# An antibody Fv against the helices of translation initiation factor IF-2

An arginine stood out at this site, a positive charge on a helix otherwise lined with glutamate, aspartate and small side chains. The target was translation initiation factor IF-2 from Aurantimonadaceae, and the sequence used may represent a single domain.

Target sequence: MAKGIDSAIDSVSERVEGICEFLHELDSGKPVDEQALKTAVHDCANVSQSMKSLKRVAERLESQRKPSK

Starting Fv: VH: QVQLQESGPGLVKPSETLSLTCTVSGYSISGRRLWGWIRQPPGKGLEWIGSIRYGVSADYNPSLKTRVTISVDTSKNQFSLKLSSVTAADTAVYYCARIQSLEGVDPDLITYIVDIWGQGTMVTVSS VL: QSALTQPPSASGSPGQSVTISCTGTSSDIGGGYDVSWYQQHPGKAPKLMIYETDFRASGVPDRFSGSKSGNTASLTVSGLQAEDEADYYCSSTDDSDNIVFGGGTKLTVL

Here is the predicted structure of the unmutated complex.
Amino acid sequence: MAKGIDSAIDSVSERVEGICEFLHELDSGKPVDEQALKTAVHDCANVSQSMKSLKRVAERLESQRKPSK
Amino acid sequence: QVQLQESGPGLVKPSETLSLTCTVSGYSISGRRLWGWIRQPPGKGLEWIGSIRYGVSADYNPSLKTRVTISVDTSKNQFSLKLSSVTAADTAVYYCARIQSLEGVDPDLITYIVDIWGQGTMVTVSS
Amino acid sequence: QSALTQPPSASGSPGQSVTISCTGTSSDIGGGYDVSWYQQHPGKAPKLMIYETDFRASGVPDRFSGSKSGNTASLTVSGLQAEDEADYYCSSTDDSDNIVFGGGTKLTVL
Repeated sequence: MAKGIDSAIDSVSERVEGICEFLHELDSGKPVDEQALKTAVHDCANVSQSMKSLKRVAERLESQRKPSK
Repeated sequence: QVQLQESGPGLVKPSETLSLTCTVSGYSISGRRLWGWIRQPPGKGLEWIGSIRYGVSADYNPSLKTRVTISVDTSKNQFSLKLSSVTAADTAVYYCARIQSLEGVDPDLITYIVDIWGQGTMVTVSS
Repeated sequence: QSALTQPPSASGSPGQSVTISCTGTSSDIGGGYDVSWYQQHPGKAPKLMIYETDFRASGVPDRFSGSKSGNTASLTVSGLQAEDEADYYCSSTDDSDNIVFGGGTKLTVL
């Protein structure tokens, strides 16, 4: 079950790992694989969106844990 | 290049334990991806058996859960399947798999995909 | 006993379009879980074609497209070619974190 913020963070981390692997290949001087680039761009957009959604969930949970402060 | 290769006996007697190993090359098995087994009986469809992330307990298909164990051996960069008490219904091609978890628009909705498949190994359960 | 329902077969002539459906329940596709599609040629392992419902995997031609609405996902193959003749499986995740597959569709190119 994909429950709670920890599972979502793990999933986003997997997506970031893929982006980093692509960047490592570029840094090694290999020719740009255009389909790998498209995937990396897609993953970056999803990471950005997921981080915004996770921030909203974290803020809600924090307000529930600290209702008077 | 990441490659997955199944190995193990192709013939298993009824009531015994089916035991398979998947050797992973080009990627550390202790990385963030999940490792799984999927089977396909001859002429039939695909069935997920179970998955494991290194350092976390495995998840299993409820229909098989009482008979299945998946484990990881980091020193050999391998993971394994044990399926106990086999019958003819367990005859299938067995695939090992690398599985990625993906968050959706709703981050509570995690979907799993198989991004890399092994070549598959046929296991026949026969007297 | 597939968790997701697919037609057992589909066909089209070269250059035509074919759509393969994949119907689940409110506990998987209908609950908001994404869909992936796998192509399997005879004697070969499956290959990931589409994931996140509509995103093509690396190396997959743009004539393959995916969508979903409600409990049903669709794979559309346009500009059919002979090499598209294969079995196609949809997959999703349910609210118990099980990976579930459709029963498969045999696509024939006439």

All structures and outcomes here were computed, by predicting each complex and evaluating its interface, and none was measured. Binder residues carry H: for the heavy chain or L: for the light chain, and target residues have no prefix. Numbering is sequential along each chain and follows no antibody scheme.

In the starting model, CDR-H1 and CDR-H2 met Glu17 and Glu14, while CDR-H3 reached from Ser11 and Arg15 across to Ser50 and Leu54. CDR-L2 lay against Thr39 and His42 and also engaged Arg15. Each step made one substitution in the incumbent, the best design up to that point, and was compared with it.

## Step 1: H:V105D

H:V105D in CDR-H3 ranked worse, and the starting design remained the incumbent. H:Val105 had only grazed Ser53, and the aspartate variant could not be placed reliably on the target. So faint a contact did little to explain the result, though a charge may have been costly to shield from water here.

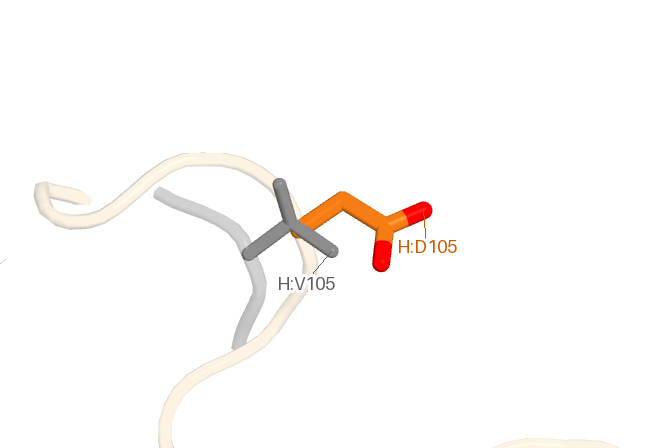
H:V105D, with no target residue near enough to draw; close-ups show the old side chain in gray, the new one in orange and target residues in blue. These views use one predicted model apiece and draw its polar contacts as dashes; the text counts only contacts that most of the models share.

## Step 2: H:S101D

H:S101D, also in CDR-H3, was predicted to weaken binding greatly and was dropped. H:Ser101 had hydrogen-bonded to Glu14 through both backbone and side chain. The variant had no dependable pose, but replacing a hydroxyl donor with a carboxylate probably turned attraction to Glu14 into repulsion.

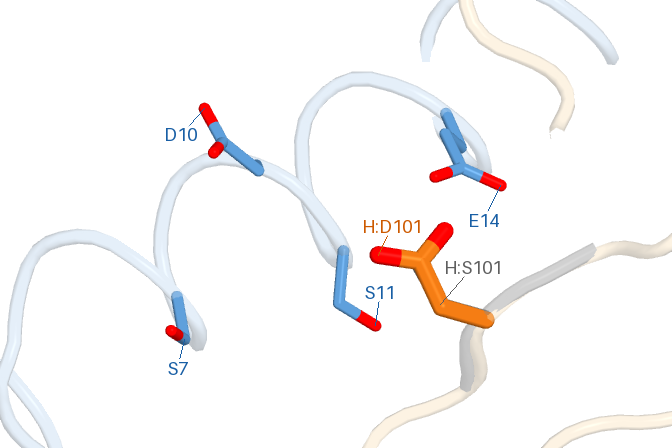
H:S101D laid onto the earlier design's pose, beside Ser7, Asp10, Ser11 and Glu14.

## Step 3: H:Y27R

H:Y27R in CDR-H1 ranked better and became the incumbent. The tyrosine's hydrogen bond to Glu17 gave way to a salt bridge, a natural pairing for this acidic face.

Nearby, H:Arg32 exchanged packing on Ser13 for a salt bridge with Asp10, and H:Arg33 gained packing and a salt bridge with Glu14. H:Glu103 lost a hydrogen bond to Ser11 and its contact with Val12. The benefit may therefore have come from the whole loop settling differently.

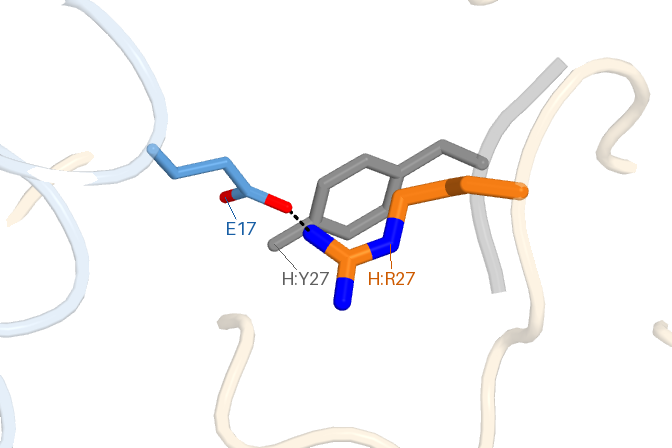
H:Y27R beside Glu17, with the old binder laid onto the new pose.

## Step 4: H:R32A

With H:R32A in CDR-H1, the design ranked far worse, so the arginine stayed. Alanine had neither the reach nor the charge to keep the salt bridge to Asp10, and the prediction settled on no clear binding mode. That pairing likely helped anchor the loop.

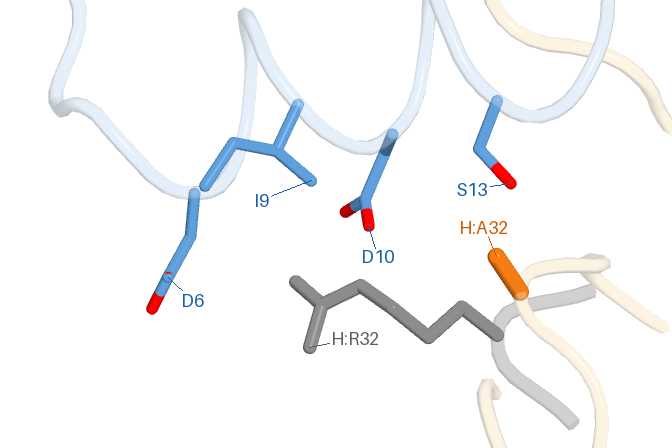
H:R32A laid onto the earlier design's pose, with Asp6, Ile9, Asp10 and Ser13.

## Step 5: H:Q100N

The CDR-H3 substitution H:Q100N was predicted to weaken binding sharply and was set aside. H:Gln100 had rested against Glu14. Asparagine kept the amide on a chain one methylene shorter, yet the variant's placement was uncertain. Lost reach may have contributed, but the contact did not explain so large a drop.

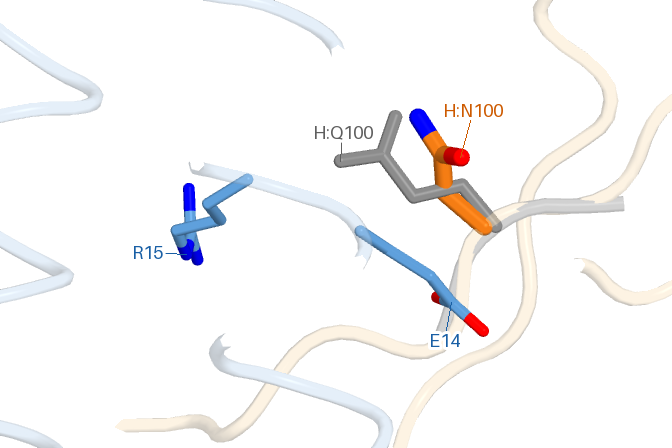
H:Q100N near Glu14 and Arg15.

## Step 6: L:F55G

L:F55G in CDR-L2 ranked far below the incumbent and was discarded. The phenylalanine ring had covered Thr39 and His42, and without it no trustworthy pose emerged. Glycine removed that packing surface and may also have loosened the loop.

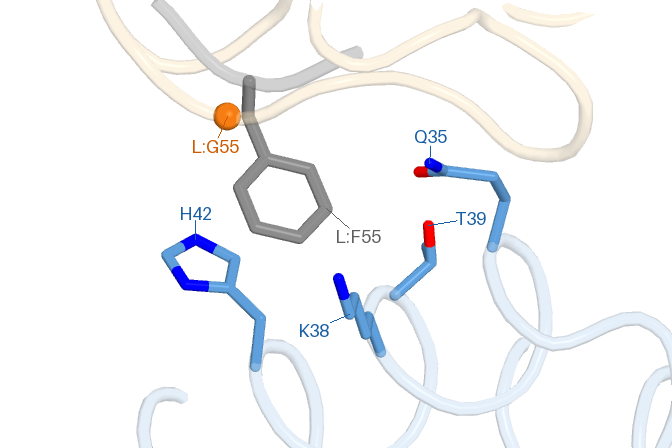
L:F55G with Gln35, Lys38, Thr39 and His42.

## Step 7: H:E103F

H:E103F in CDR-H3 was predicted to strengthen binding and joined H:Y27R in the incumbent. The glutamate had touched Ser11, with a backbone hydrogen bond there and a hydrogen bond to Ser50. Phenylalanine packed among Ala8, Ser11, Val12 and Ser50 and made a backbone hydrogen bond to Arg15. This patch of small, uncharged residues apparently suited a broad nonpolar ring better than a carboxylate.

Elsewhere, H:Arg33 traded its salt bridge with Glu14 for one with Glu21, H:Leu102 met Arg15, and H:Val105 met Gln49. The light chain lost the contact of L:Ser58 with Ala36 and the salt bridge from L:Asp97 to Lys3.

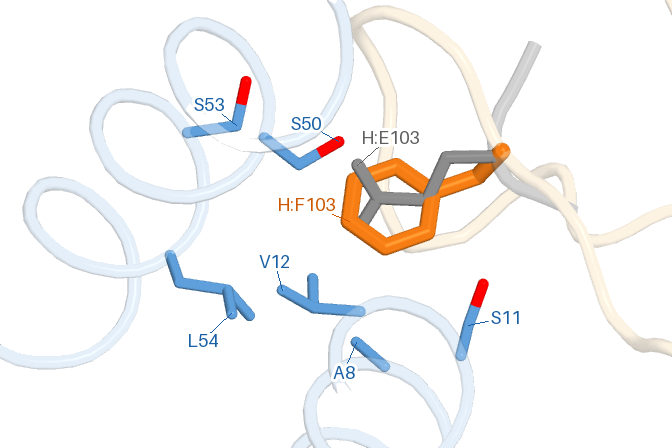
H:E103F among Ala8, Ser11, Val12, Ser50, Ser53 and Leu54.

## Step 8: H:R33I

H:R33I in CDR-H1 ranked much worse and was not kept. H:Arg33 had leaned on Glu17 and formed salt bridges with Glu17 and Glu21. The isoleucine variant could not be docked with confidence, plausibly because a short hydrocarbon offered those carboxylates no partner.

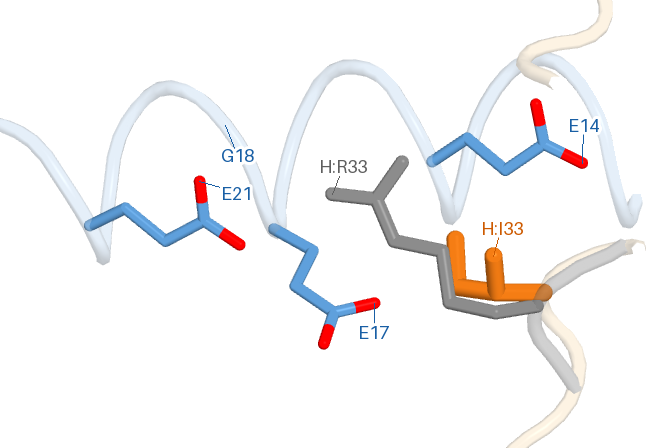
H:R33I laid onto the earlier design's pose, facing Glu14, Glu17, Gly18 and Glu21.

## Step 9: H:G104V

H:G104V in CDR-H3 ranked better and was carried forward with H:Y27R+H:E103F. Glycine had merely brushed Ser50, whereas valine packed against Asn46 and Gln49 and made a backbone hydrogen bond to Ser53. It probably filled unused space and may have stiffened the loop.

H:Phe103 also gained a backbone hydrogen bond to Ser50, and the framework residue L:Tyr51 gained packing on His42 and a hydrogen bond to Asp43. In exchange, H:Gln100, H:Leu102 and H:Val105 drew away from Glu14, Arg15 and Gln49, respectively.

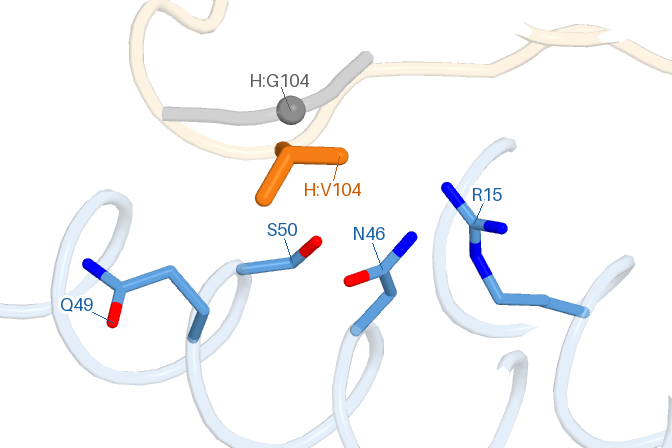
H:G104V with Arg15, Asn46, Gln49 and Ser50.

## Step 10: H:F103N

H:F103N was predicted to weaken binding severely, leaving the incumbent in place. The ring by then contacted Leu54 as well as Ala8, Ser11, Val12 and Ser50. Asparagine yielded no reliable complex and was presumably too small and polar to span that patch.

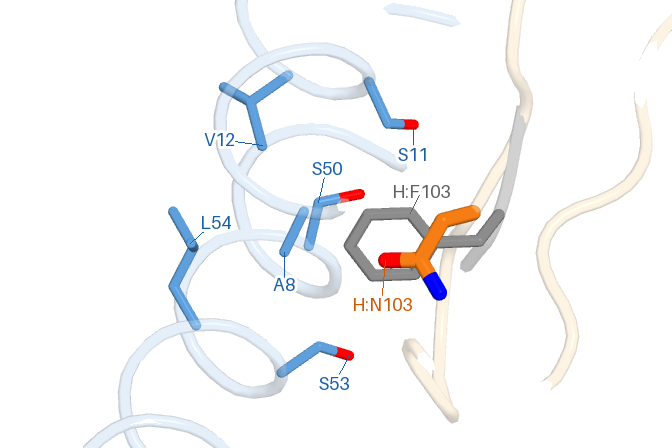
H:F103N among Ala8, Ser11, Val12, Ser50, Ser53 and Leu54.

## Step 11: H:V104T

The H:V104T variant ranked far worse, and valine was retained. Threonine kept the branched shape that had fitted against Asn46 and Gln49 but swapped a methyl for a hydroxyl. Burying that hydroxyl may have been costly, although the pose was too uncertain to show why so small a change mattered so much.

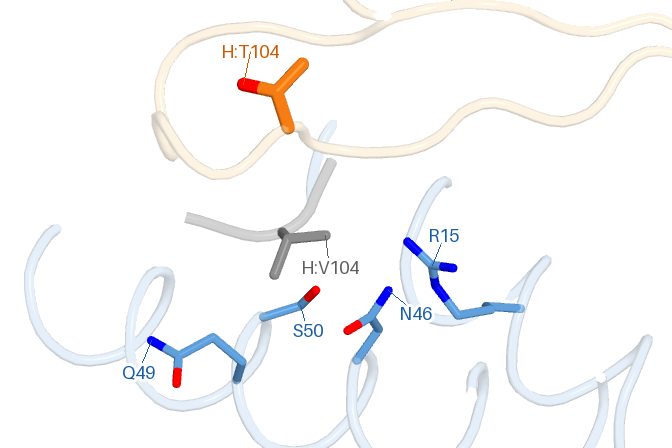
H:V104T laid onto the earlier design's pose, with Arg15, Asn46, Gln49 and Ser50.

## Step 12: H:R33L

H:R33L was predicted to weaken binding greatly and was rejected. Leucine preserved the packing on Glu14 but gave up the salt bridges to Glu17 and Glu21. H:Arg27 regained a salt bridge with Glu17, while L:Tyr51 lost its contacts with Thr39, His42 and Asp43. Together with the isoleucine result, this suggested that packing could not replace arginine's charge and reach.

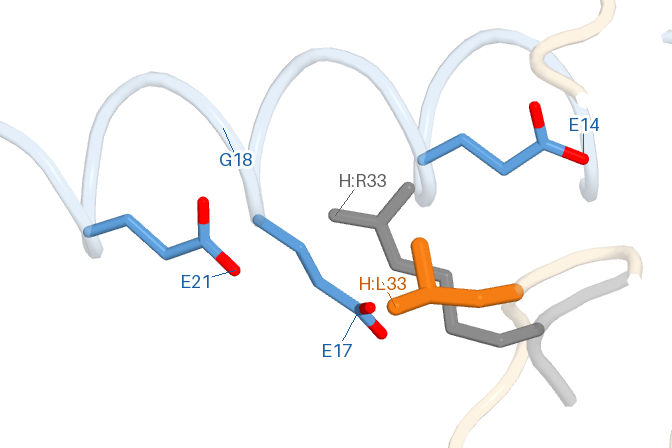
H:R33L facing Glu14, Glu17, Gly18 and Glu21.

## Step 13: H:F103R

H:F103R ranked far behind the incumbent, which kept its phenylalanine. Arginine hydrogen-bonded to Ser53 and the backbone of Ser50 and made a backbone hydrogen bond to Ser11, but of the ring's packing partners it held only Ala8. H:Val104 also lost its hold on Asn46, Gln49 and Ser53, though H:Gln100 and H:Val105 recovered some packing. As with glutamate and asparagine, polar chemistry seemed a poor exchange for the ring.

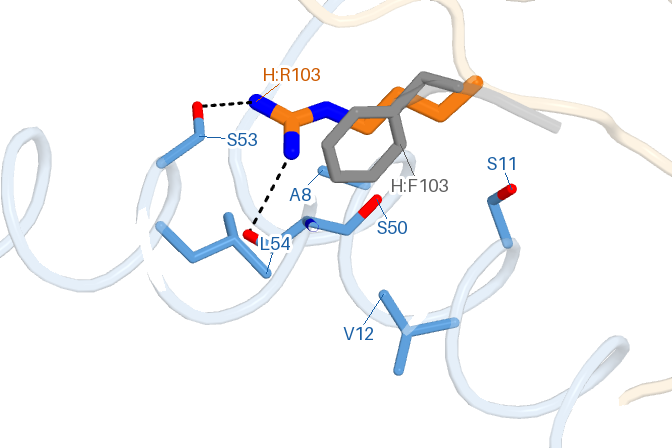
H:F103R among Ala8, Ser11, Val12, Ser50, Ser53 and Leu54.

## Step 14: L:R56Y

L:R56Y in CDR-L2 left the ranking essentially unchanged and was not adopted. Arginine had made a backbone hydrogen bond to Gln35. Tyrosine lay against Gln35 and Lys38 with a backbone hydrogen bond to Thr39, which L:Ser58 now touched too. The added packing brought no clear predicted gain.

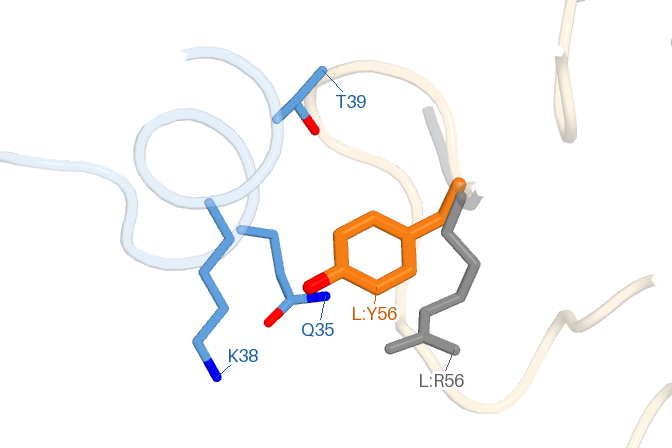
L:R56Y with Gln35, Lys38 and Thr39.

## Step 15: H:P107R

H:P107R in CDR-H3 ranked much worse, so proline stayed. H:Pro107 had only skimmed Ala8, Ser53 and Val57, and arginine added a backbone hydrogen bond to Ser53. However, H:Phe103 lost its packing on Leu54 and its backbone hydrogen bonds to Arg15 and Ser50, while gaining contacts with Ser11 and Ser53. Proline's value may have lain in shaping the loop that positioned the ring.

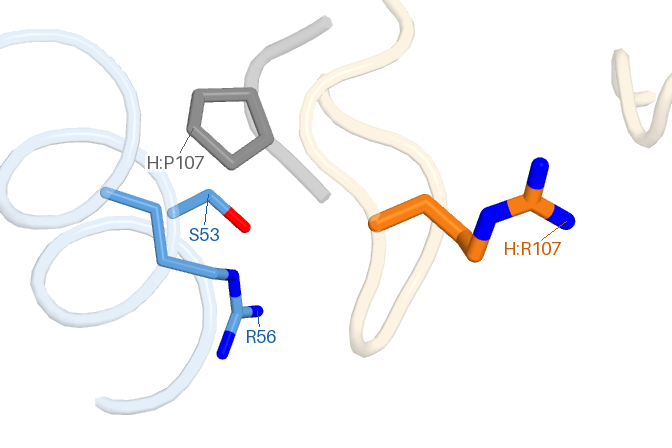
H:P107R near Ser53 and Arg56, with the old binder laid onto the new pose.

## Step 16: L:E52Y

L:E52Y in CDR-L2 was predicted to weaken binding substantially and was dropped. L:Glu52 had formed a salt bridge with Arg15 and hydrogen bonds to His42 and Asn46, despite sitting near the like charge of Asp43. Tyrosine merely packed against His42.

H:Arg98 also lost its salt bridge to Glu21, and L:Tyr51 its packing on Thr39 and His42. Relief of the repulsion and new contacts from H:Leu102 and H:Val104 apparently fell well short of compensating.

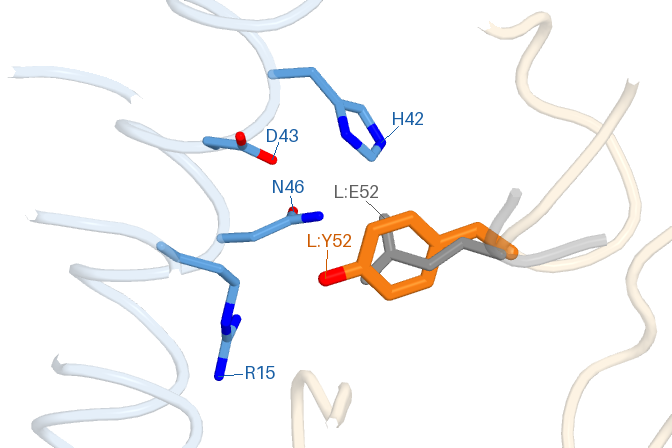
L:E52Y with Arg15, His42, Asp43 and Asn46.

## The design with H:Y27R+H:E103F+H:G104V

The best design overall was the incumbent from step 9. It ranked far better than the starting Fv, and its interface was predicted with confidence.

Final Fv: VH: QVQLQESGPGLVKPSETLSLTCTVSGRSISGRRLWGWIRQPPGKGLEWIGSIRYGVSADYNPSLKTRVTISVDTSKNQFSLKLSSVTAADTAVYYCARIQSLFVVDPDLITYIVDIWGQGTMVTVSS VL: QSALTQPPSASGSPGQSVTISCTGTSSDIGGGYDVSWYQQHPGKAPKLMIYETDFRASGVPDRFSGSKSGNTASLTVSGLQAEDEADYYCSSTDDSDNIVFGGGTKLTVL

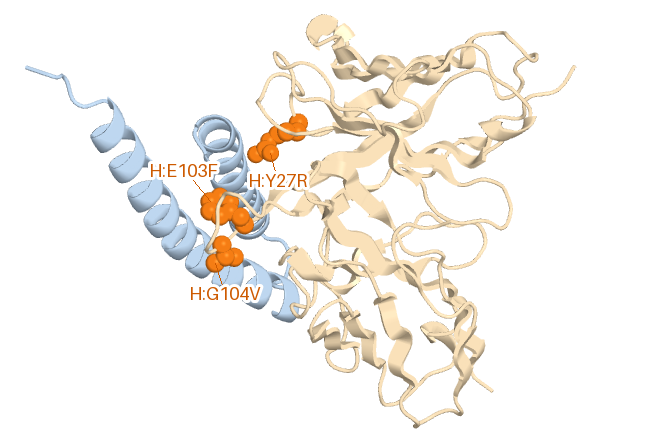
The whole final complex, with the target in pale blue, the binder in pale orange and the side chains that differ from the start as orange spheres.

## What the target wanted from a binder

Along the acidic helix, the predictions favored arginines: H:Arg32 at Asp10, H:Arg53 at Asp10 and Glu14, H:Arg33 at Glu17 and Glu21, and H:Arg98 at Glu21. Of these, only H:Arg32 and H:Arg33 were tested by substitution. H:Arg27 was also preferred to tyrosine, although its salt bridge was absent from the final model.

In CDR-H3, they favored a small hydrogen-bond donor at H:Ser101, an aromatic ring at H:Phe103 spanning Ala8, Val12 and Leu54, a compact nonpolar side chain at H:Val104, and retention of H:Pro107. On the light chain, they favored an acid at L:Glu52 to meet Arg15 and a ring at L:Phe55 over Thr39 and His42.

The predictions argued against new acids at H:Ser101 or H:Val105, nonpolar replacements for H:Arg32 or H:Arg33, and polar groups at H:Phe103 or H:Val104. Even conservative substitutions in CDR-H3, namely H:Q100N and H:V104T, carried a large predicted cost.